Biochemist: What is the target, and where does the binder sit?

Structural biologist: It is a ricin B lectin domain-containing protein from Actinomadura, possibly just one domain of it. The site combines glycine-rich loops with strands bearing exposed tryptophans, and a helical minibinder lies across it. All structures here are computed rather than measured, as is every verdict on whether binding rises, falls or holds.

Biochemist: These are the sequences.

Target: MDRRPATPSAVSAALAAAGPAPGHYRIRNWNSDKYLAIGNSSTANGAAAIQWEYTGSNGQLWYLNADRKIVNVASGKCLAIGSGNPDNGIPVVQWEELDSDSQRWVIDPSTGLIQNVRTGKYMAVGGSSTDNGAPVIQWEATGSDGQRWY

Starting binder: MEELIKELEELLREAVETARKLKKQDPKISFFKIAGAHFFNGVIAAREENPEITEEMIKEALKRVLGEKDAEEFLKKNLEGDETIEEKIKKMI

Structure prediction before any mutation:
Amino acid sequence: MDRRPATPSAVSAALAAAGPAPGHYRIRNWNSDKYLAIGNSSTANGAAAIQWEYTGSNGQLWYLNADRKIVNVASGKCLAIGSGNPDNGIPVVQWEELDSDSQRWVIDPSTGLIQNVRTGKYMAVGGSSTDNGAPVIQWEATGSDGQRWY
Amino acid sequence: MEELIKELEELLREAVETARKLKKQDPKISFFKIAGAHFFNGVIAAREENPEITEEMIKEALKRVLGEKDAEEFLKKNLEGDETIEEKIKKMI
């Protein structure tokens, strides 16, 4: 099945290009076609990033601020790797904005990879799961579509 | 009180299941360290909505899901020295 997005993920490209300006985007996993979301529509620090089918909610809307942070529209919080822990499998969570490279990401529209600045690891859904609620984690590059977003 | 412990049990079961799947993917990862990362972030989120969640409830959920020996090992792998769960959570914040 050819999942190459017809346009970026205009999403990945737009996130890479946008400053703090308003473009709100939904971010999809290339393997599952499910959307990056925060579990239970939580606004709490530590709430896990997950993949989930389309809901239409602001919990699946994101923007990139001027400091390379991926911000949830519903909570106003940033995607982060806690404590800068470099291990494979550490969860991506939302957290109040901090001046920390653990909350900064490099988005490559041509590959769909989203890399944490602090750890060098990539936003991924483990085992290429297609399940609703599967947690989004960091992992070293593997070439799998579970690490590609559009 | 029992409802909160059950919520913590669900968080822990999800964290454990995640760690098991990831360890199959990469046997070099530490099961307890990865399960702990998922679980304690979930606890932080749960406590913002339910500030009544106590360290004793967290320990009880650990014992119910893992059994007493594995709960002790879980804490040993995730807490430094005599650090309490409360102290660990404060460091994560």

Swaps are always in the binder, and the residues they touch are the target's. Take glutamine 25 to methionine and histidine 38 to phenylalanine. Gln25, in helix 1, hydrogen-bonds to Gly127's backbone and rests on Trp139. His38, in helix 2, bonds to Gly89's backbone and meets Pro91 and Pro135. Do the swaps hurt or help?

Structural biologist: They are predicted to hurt badly. Met25 lies against Gly126 and Gly127, and Phe38 keeps both prolines, but neither can replace the hydrogen bonds, which probably matters against exposed loop backbone.

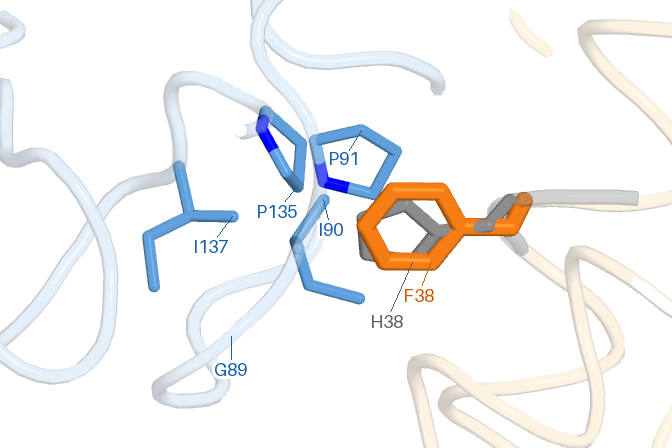
Histidine 38 to phenylalanine near target Gly89, Pro91 and Pro135, with the old side chain gray, the new one orange and target residues blue. In every panel, a dashed line is a polar contact in that particular model; the text counts only contacts that most of the models share.

Biochemist: Consider leucine 22 to phenylalanine, lysine 33 to leucine, asparagine 41 to glycine and isoleucine 93 to methionine. Leu22 touches Gly89, Ile137 and Trp139, Lys33 pairs with Asp87, Asn41 meets Gly46 and Val93, and Ile93 meets Trp95. Would binding stay the same?

Structural biologist: No, it is predicted to fall sharply, and no reliable pose emerges. Losing a salt bridge and the side chain at binder position 41 could both contribute.

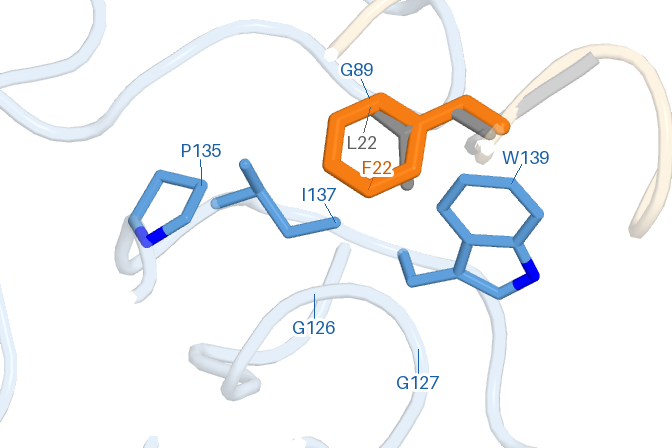
Leucine 22 to phenylalanine near target Gly89, Ile137 and Trp139.

Biochemist: What happens with alanine 37 to phenylalanine and asparagine 41 to tryptophan, both in helix 2? Ala37 only grazes Ile90 and Pro91, while Asn41 touches Gly46 and Val93.

Structural biologist: Predicted binding improves, and this becomes the baseline. Phe37 rests on Ile90, and Trp41 spans Gly46, Gly82, Pro91, Val93 and Trp95. The broad indole plausibly fills a hydrophobic hollow, though the two swaps share the credit. Elsewhere, binder Lys21 gains a salt bridge and Met92 a bond to Ser83, while Ala45 loses its backbone bond to target Asn45.

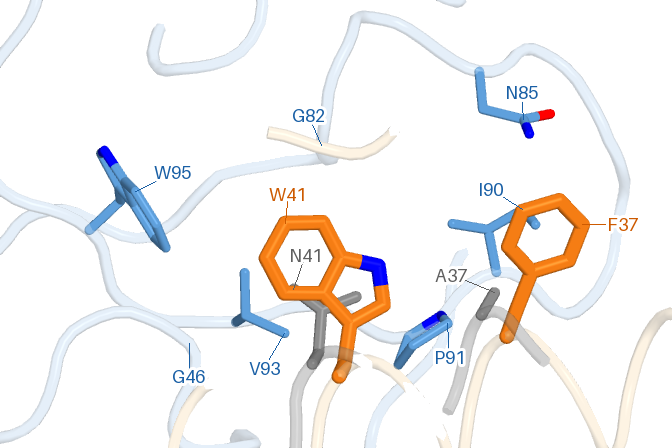
Asparagine 41 to tryptophan and alanine 37 to phenylalanine near target Ile90, Pro91, Val93 and Trp95.

Biochemist: Take lysine 21 to leucine, phenylalanine 37 to methionine, isoleucine 44 to valine and glutamate 48 to aspartate. Lys21 pairs with Asp131, Phe37 touches Ile90, and Ile44 touches Trp95. Glu48 meets Ala44 and Asn45, bonding to the latter's backbone. Is the binder less effective?

Structural biologist: No, more effective in the prediction, so all four enter the baseline. Leu21 trades the salt bridge for packing on Gly126, Gly127 and Pro135, and Met37 reaches both Ile90 and Pro91. Val44 and Asp48 keep their predecessors' contacts. The added nonpolar coverage may explain the gain.

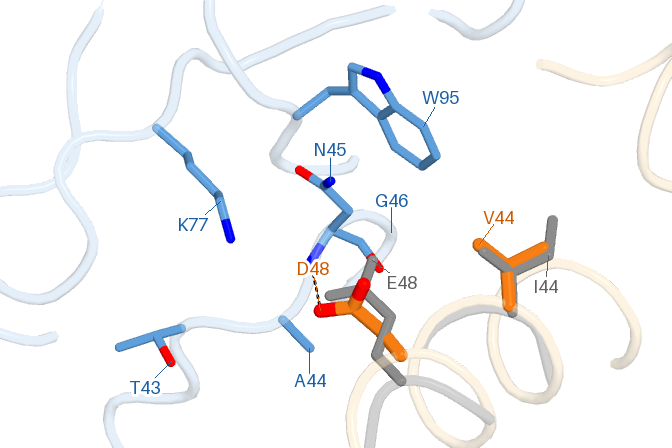
Glutamate 48 to aspartate and isoleucine 44 to valine near target Ala44, Asn45 and Trp95.

Biochemist: Do leucine 21 to lysine, tryptophan 41 to glutamine, aspartate 48 to glutamate and isoleucine 89 to leucine raise binding? The first three hold the contacts just described, and binder Ile89 has no steady partner.

Structural biologist: They don't; they lower predicted binding greatly. Lys21 only brushes Asp131, Gln41 retains just Val93, and Leu89 stays uninvolved. Glu48 adds a salt bridge to Lys77 and another bond to Asn45, apparently too little to repay the lost packing.

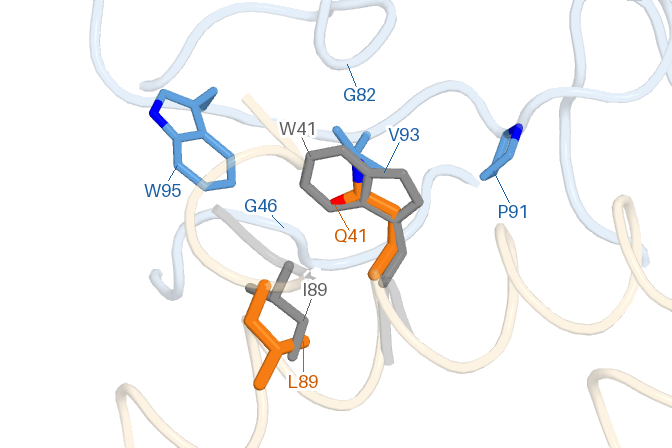
Tryptophan 41 to glutamine and isoleucine 89 to leucine, with target Pro91, Val93 and Trp95.

Biochemist: Consider isoleucine 29 to valine, isoleucine 34 to methionine, histidine 38 to tyrosine and methionine 92 to tryptophan. Ile29 touches Trp139, Ile34 touches Gly89, His38 holds Gly89 and Pro91, and Met92's backbone bonds to Ser83. Is binding tightened or loosened?

Structural biologist: Much loosened, by the look of the model. Tyr38 preserves the histidine's contacts, but Val29 slips off Trp139, Met34 hardly reaches Gly89, and Trp92 touches Ser83 without bonding. Several small losses may add up.

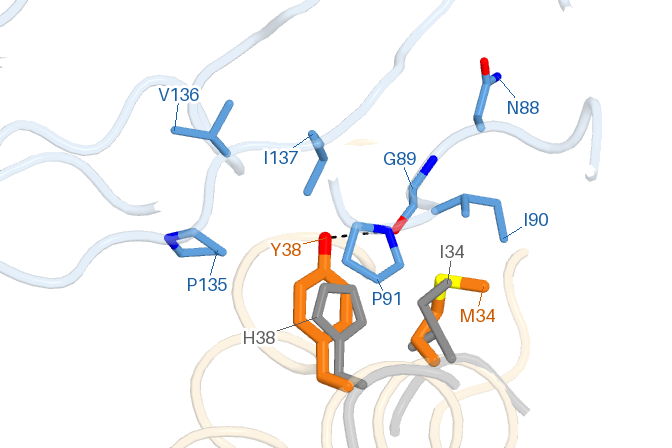
Histidine 38 to tyrosine and isoleucine 34 to methionine near target Asn88, Gly89 and Pro91.

Biochemist: Do leucine 22 to arginine, isoleucine 29 to leucine, aspartate 48 to serine and isoleucine 93 to asparagine hurt or help? Leu22 now sits on Gly89, Gly126 and Ile137, Ile29 on Trp139, Asp48 on Ala44 and Asn45, and Ile93 on Trp95.

Structural biologist: They hurt predicted binding severely, leaving no dependable pose. Arg22 and Asn93 put charged or polar groups where hydrocarbon met the target, a likely cost.

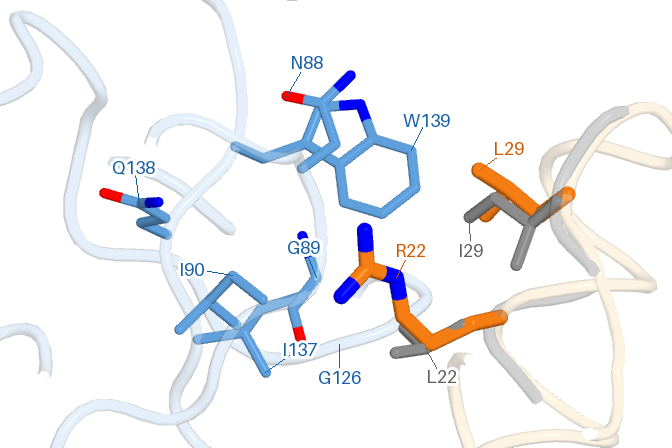
Leucine 22 to arginine and isoleucine 29 to leucine, overlaid on the baseline's pose near target Gly89, Ile137 and Trp139.

Biochemist: Leu21 covers Gly126, Gly127 and Pro135, and Gln25 holds Gly127 and Trp139. If leucine 21 to phenylalanine and glutamine 25 to asparagine were the only differences, would binding stay the same?

Structural biologist: No, a large decrease is expected. Phe21 shifts to Gly127 and Ser129, leaving Pro135. Asn25 still touches Gly127 but loses the hydrogen bond and Trp139, presumably because it is one carbon shorter.

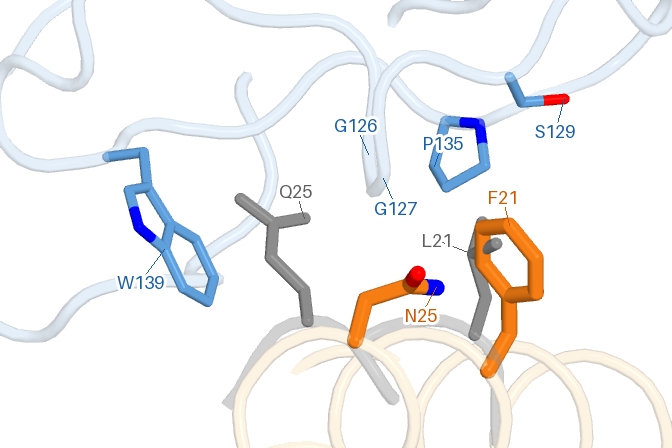
Leucine 21 to phenylalanine and glutamine 25 to asparagine near target Gly127, Ser129, Pro135 and Trp139.

Biochemist: Thr18 rests on Pro135, and Asp48 bonds to Asn45's backbone. What happens with threonine 18 to valine and aspartate 48 to leucine?

Structural biologist: Predicted binding gets far weaker, and the pose is uncertain. Valine nearly matches threonine in shape, so I suspect Leu48, whose side chain cannot hydrogen-bond, but neither swap appears alone.

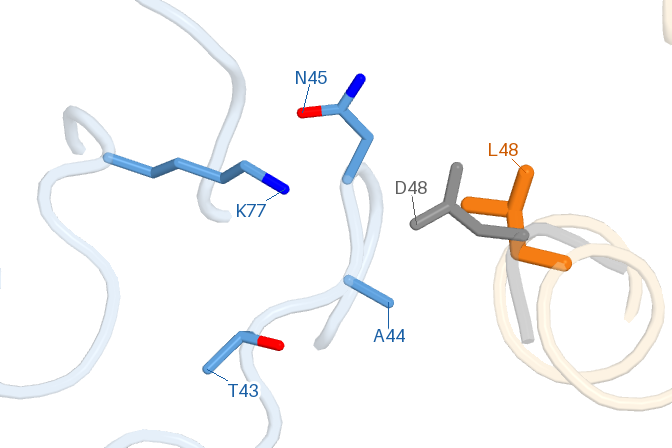
Aspartate 48 to leucine near target Ala44, Asn45 and Lys77.

Biochemist: Take leucine 22 to isoleucine, methionine 37 to phenylalanine, aspartate 48 to phenylalanine and isoleucine 93 to leucine. The originals touch the Ile137 patch, Ile90 and Pro91, the Asn45 loop, and Trp95, respectively. Is the binder less effective?

Structural biologist: Yes, much less by prediction, with no trustworthy placement. Phe37 featured in an earlier gain, so suspicion falls more on the lost carboxylate at binder position 48 or the altered branching at 22 and 93.

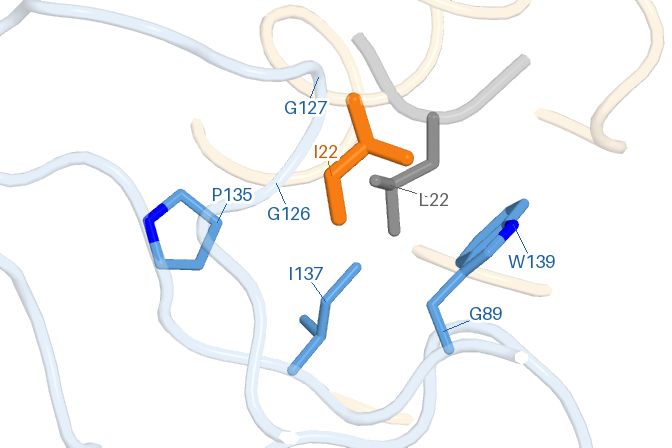
Leucine 22 to isoleucine near target Gly89, Gly126 and Ile137.

Biochemist: Do leucine 22 to tyrosine, aspartate 26 to glutamine, aspartate 48 to asparagine and isoleucine 93 to tyrosine raise binding? Asp26, in a binder loop, leans on Trp139, while the others meet Ile137, Asn45 and Trp95.

Structural biologist: They don't; predicted binding drops steeply. The tyrosines may be too bulky, but without a credible pose there are no contacts to settle it.

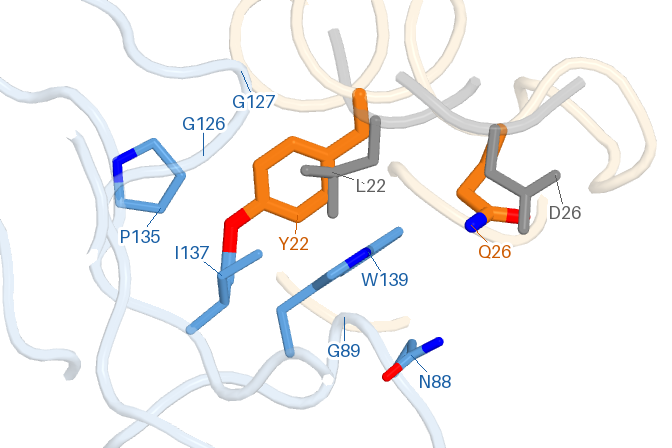
Leucine 22 to tyrosine and aspartate 26 to glutamine near target Gly126, Ile137 and Trp139.

Biochemist: With leucine 21 to serine and alanine 45 to methionine, is binding tightened or loosened? Leu21 covers Pro135 and two glycines, and binder Ala45 sits against Gly46 and Ala47.

Structural biologist: Greatly loosened, the prediction suggests, and the binder finds no clear position. Serine offers little nonpolar surface, and methionine may crowd a close approach to the loop.

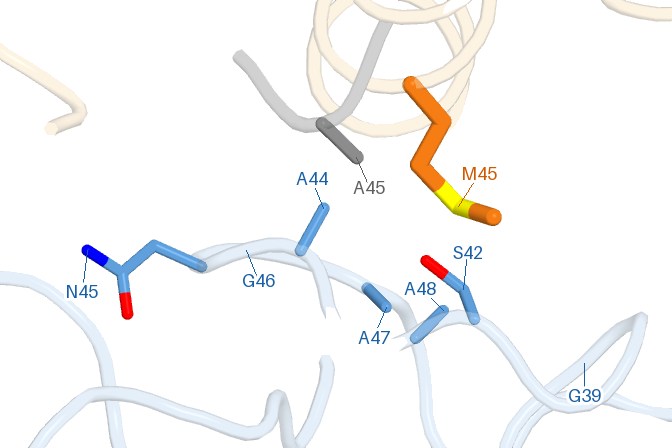
Alanine 45 to methionine near target Asn45, Gly46 and Ala47.

Biochemist: Consider methionine 37 to arginine, histidine 38 to glutamine, glutamate 49 to leucine and isoleucine 93 to valine. Met37 covers Ile90 and Pro91, His38 holds Gly89 and Pro91, Glu49 bonds to Ser42 and touches Ala44, and Ile93 meets Trp95. Do they hurt or help?

Structural biologist: They hurt a great deal in the model. Arg37 keeps Ile90, pairs with Asp87 and bonds to Asn88's backbone, while Val93 of the binder keeps Trp95. However, Gln38 and Leu49 lose their hydrogen bonds and Pro91 is less covered, which seemingly outweighs the gains.

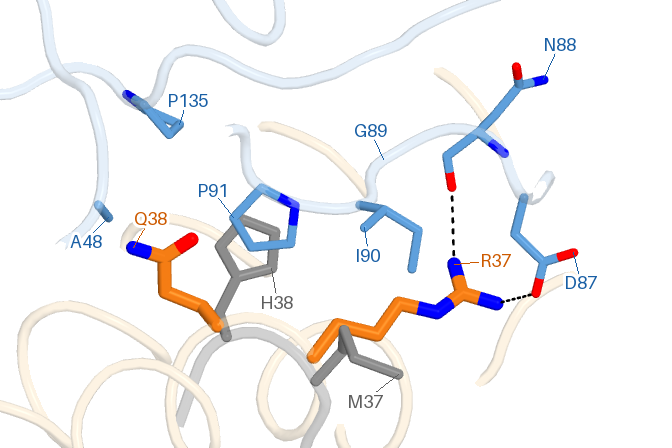
Methionine 37 to arginine and histidine 38 to glutamine near target Asp87, Asn88, Gly89 and Pro91.

Biochemist: Take isoleucine 34 to glutamate, alanine 45 to glycine, aspartate 48 to leucine and glutamate 49 to arginine. Ile34 touches Gly89, and the rest line the target loop from Ser42 to Ala47. Would binding stay the same?

Structural biologist: No, it is computed to fall heavily, with no convincing pose. Three contacts with one loop change together, and glycine may also destabilize the binder's helix.

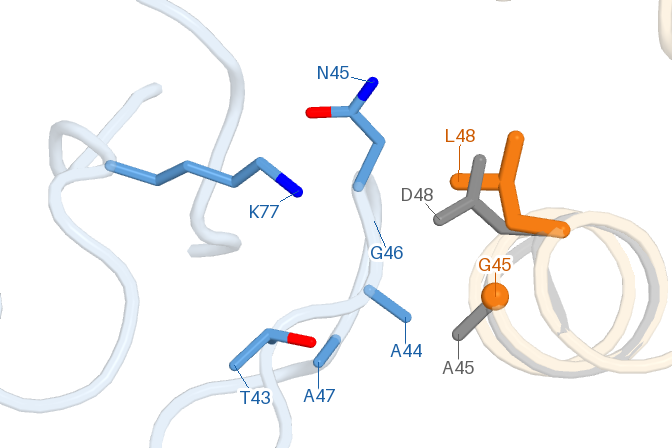
Aspartate 48 to leucine and alanine 45 to glycine, overlaid on the baseline's pose near target Ala44, Asn45 and Gly46.

Biochemist: What happens with leucine 21 to isoleucine, glutamine 25 to methionine, aspartate 48 to tyrosine and methionine 92 to phenylalanine? Leu21 covers Pro135, and the others hydrogen-bond to Gly127, Asn45 and Ser83.

Structural biologist: Modelled binding gets much weaker, and the pose is unresolved. Giving up both Gln25 and Asp48 plausibly removes anchors on two separate loops.

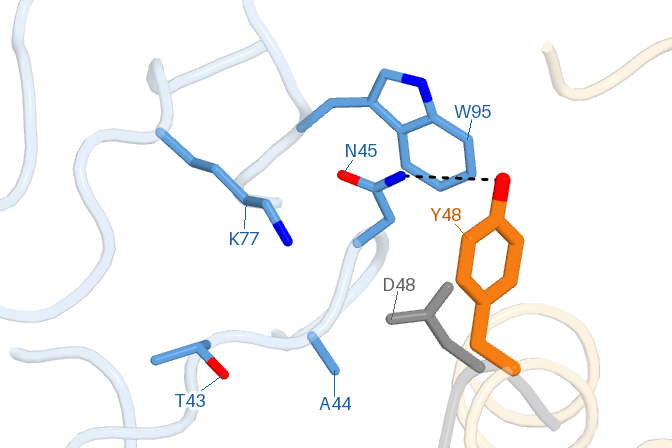
Aspartate 48 to tyrosine near target Ala44, Asn45 and Lys77.

Biochemist: Consider leucine 21 to lysine, methionine 37 to alanine, tryptophan 41 to asparagine and valine 44 to isoleucine. The originals cover Pro135, Ile90, the hollow around Val93, and Trp95. Is the binder less effective?

Structural biologist: Yes, far less, as predicted. Lys21 has no stable partner, Ala37 skims Ile90 and Pro91, and Asn41 keeps only Val93. Ile44 touches Asn45 as well as Trp95, but Asp48 loses Asn45. These reversions to starting residues support the value of nonpolar coverage.

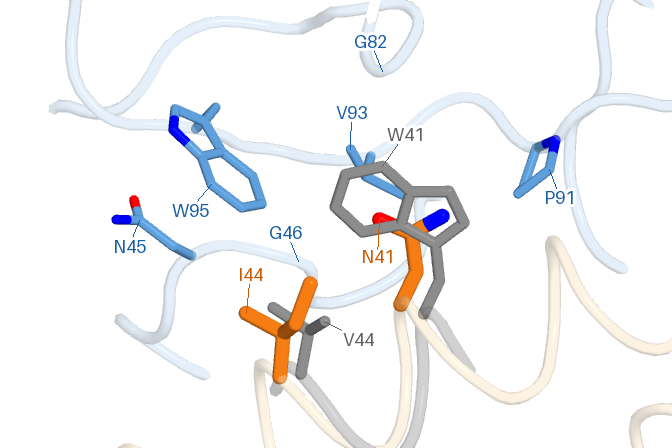
Tryptophan 41 to asparagine and valine 44 to isoleucine near target Asn45, Val93 and Trp95.

Biochemist: Which design is best overall?

Structural biologist: The baseline carrying Leu21, Met37, Trp41, Val44 and Asp48. It is predicted to bind far better than the start, with a confidently modelled interface.

Best binder: MEELIKELEELLREAVETARLLKKQDPKISFFKIAGMHFFWGVVAARDENPEITEEMIKEALKRVLGEKDAEEFLKKNLEGDETIEEKIKKMI

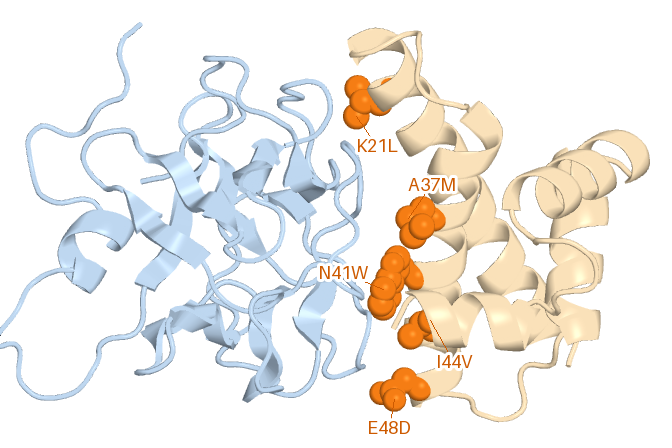
The whole final complex, with the target pale blue, the binder pale orange and side chains that differ from the start as orange spheres.

Biochemist: What does this target want from a binder?

Structural biologist: The predictions favor nonpolar packing flanked by hydrogen bonds to loop backbone, though grouped swaps leave each position's share uncertain. Binder Trp41 supplies a large ring beside target Pro91, Val93 and Trp95. Medium aliphatic side chains suit binder positions 21, 22, 29, 34, 37, 44 and 93, and small Ala45 fits against target Gly46. Binder Gln25, His38 and Asp48 bond to the backbones of target Gly127, Gly89 and Asn45, with Glu49 and Met92 holding target Ser42 and Ser83.

The predictions argue against shrinking Trp41, replacing the polar anchors with hydrophobes, putting rings at binder positions 21 or 22, and giving up packing for a salt bridge.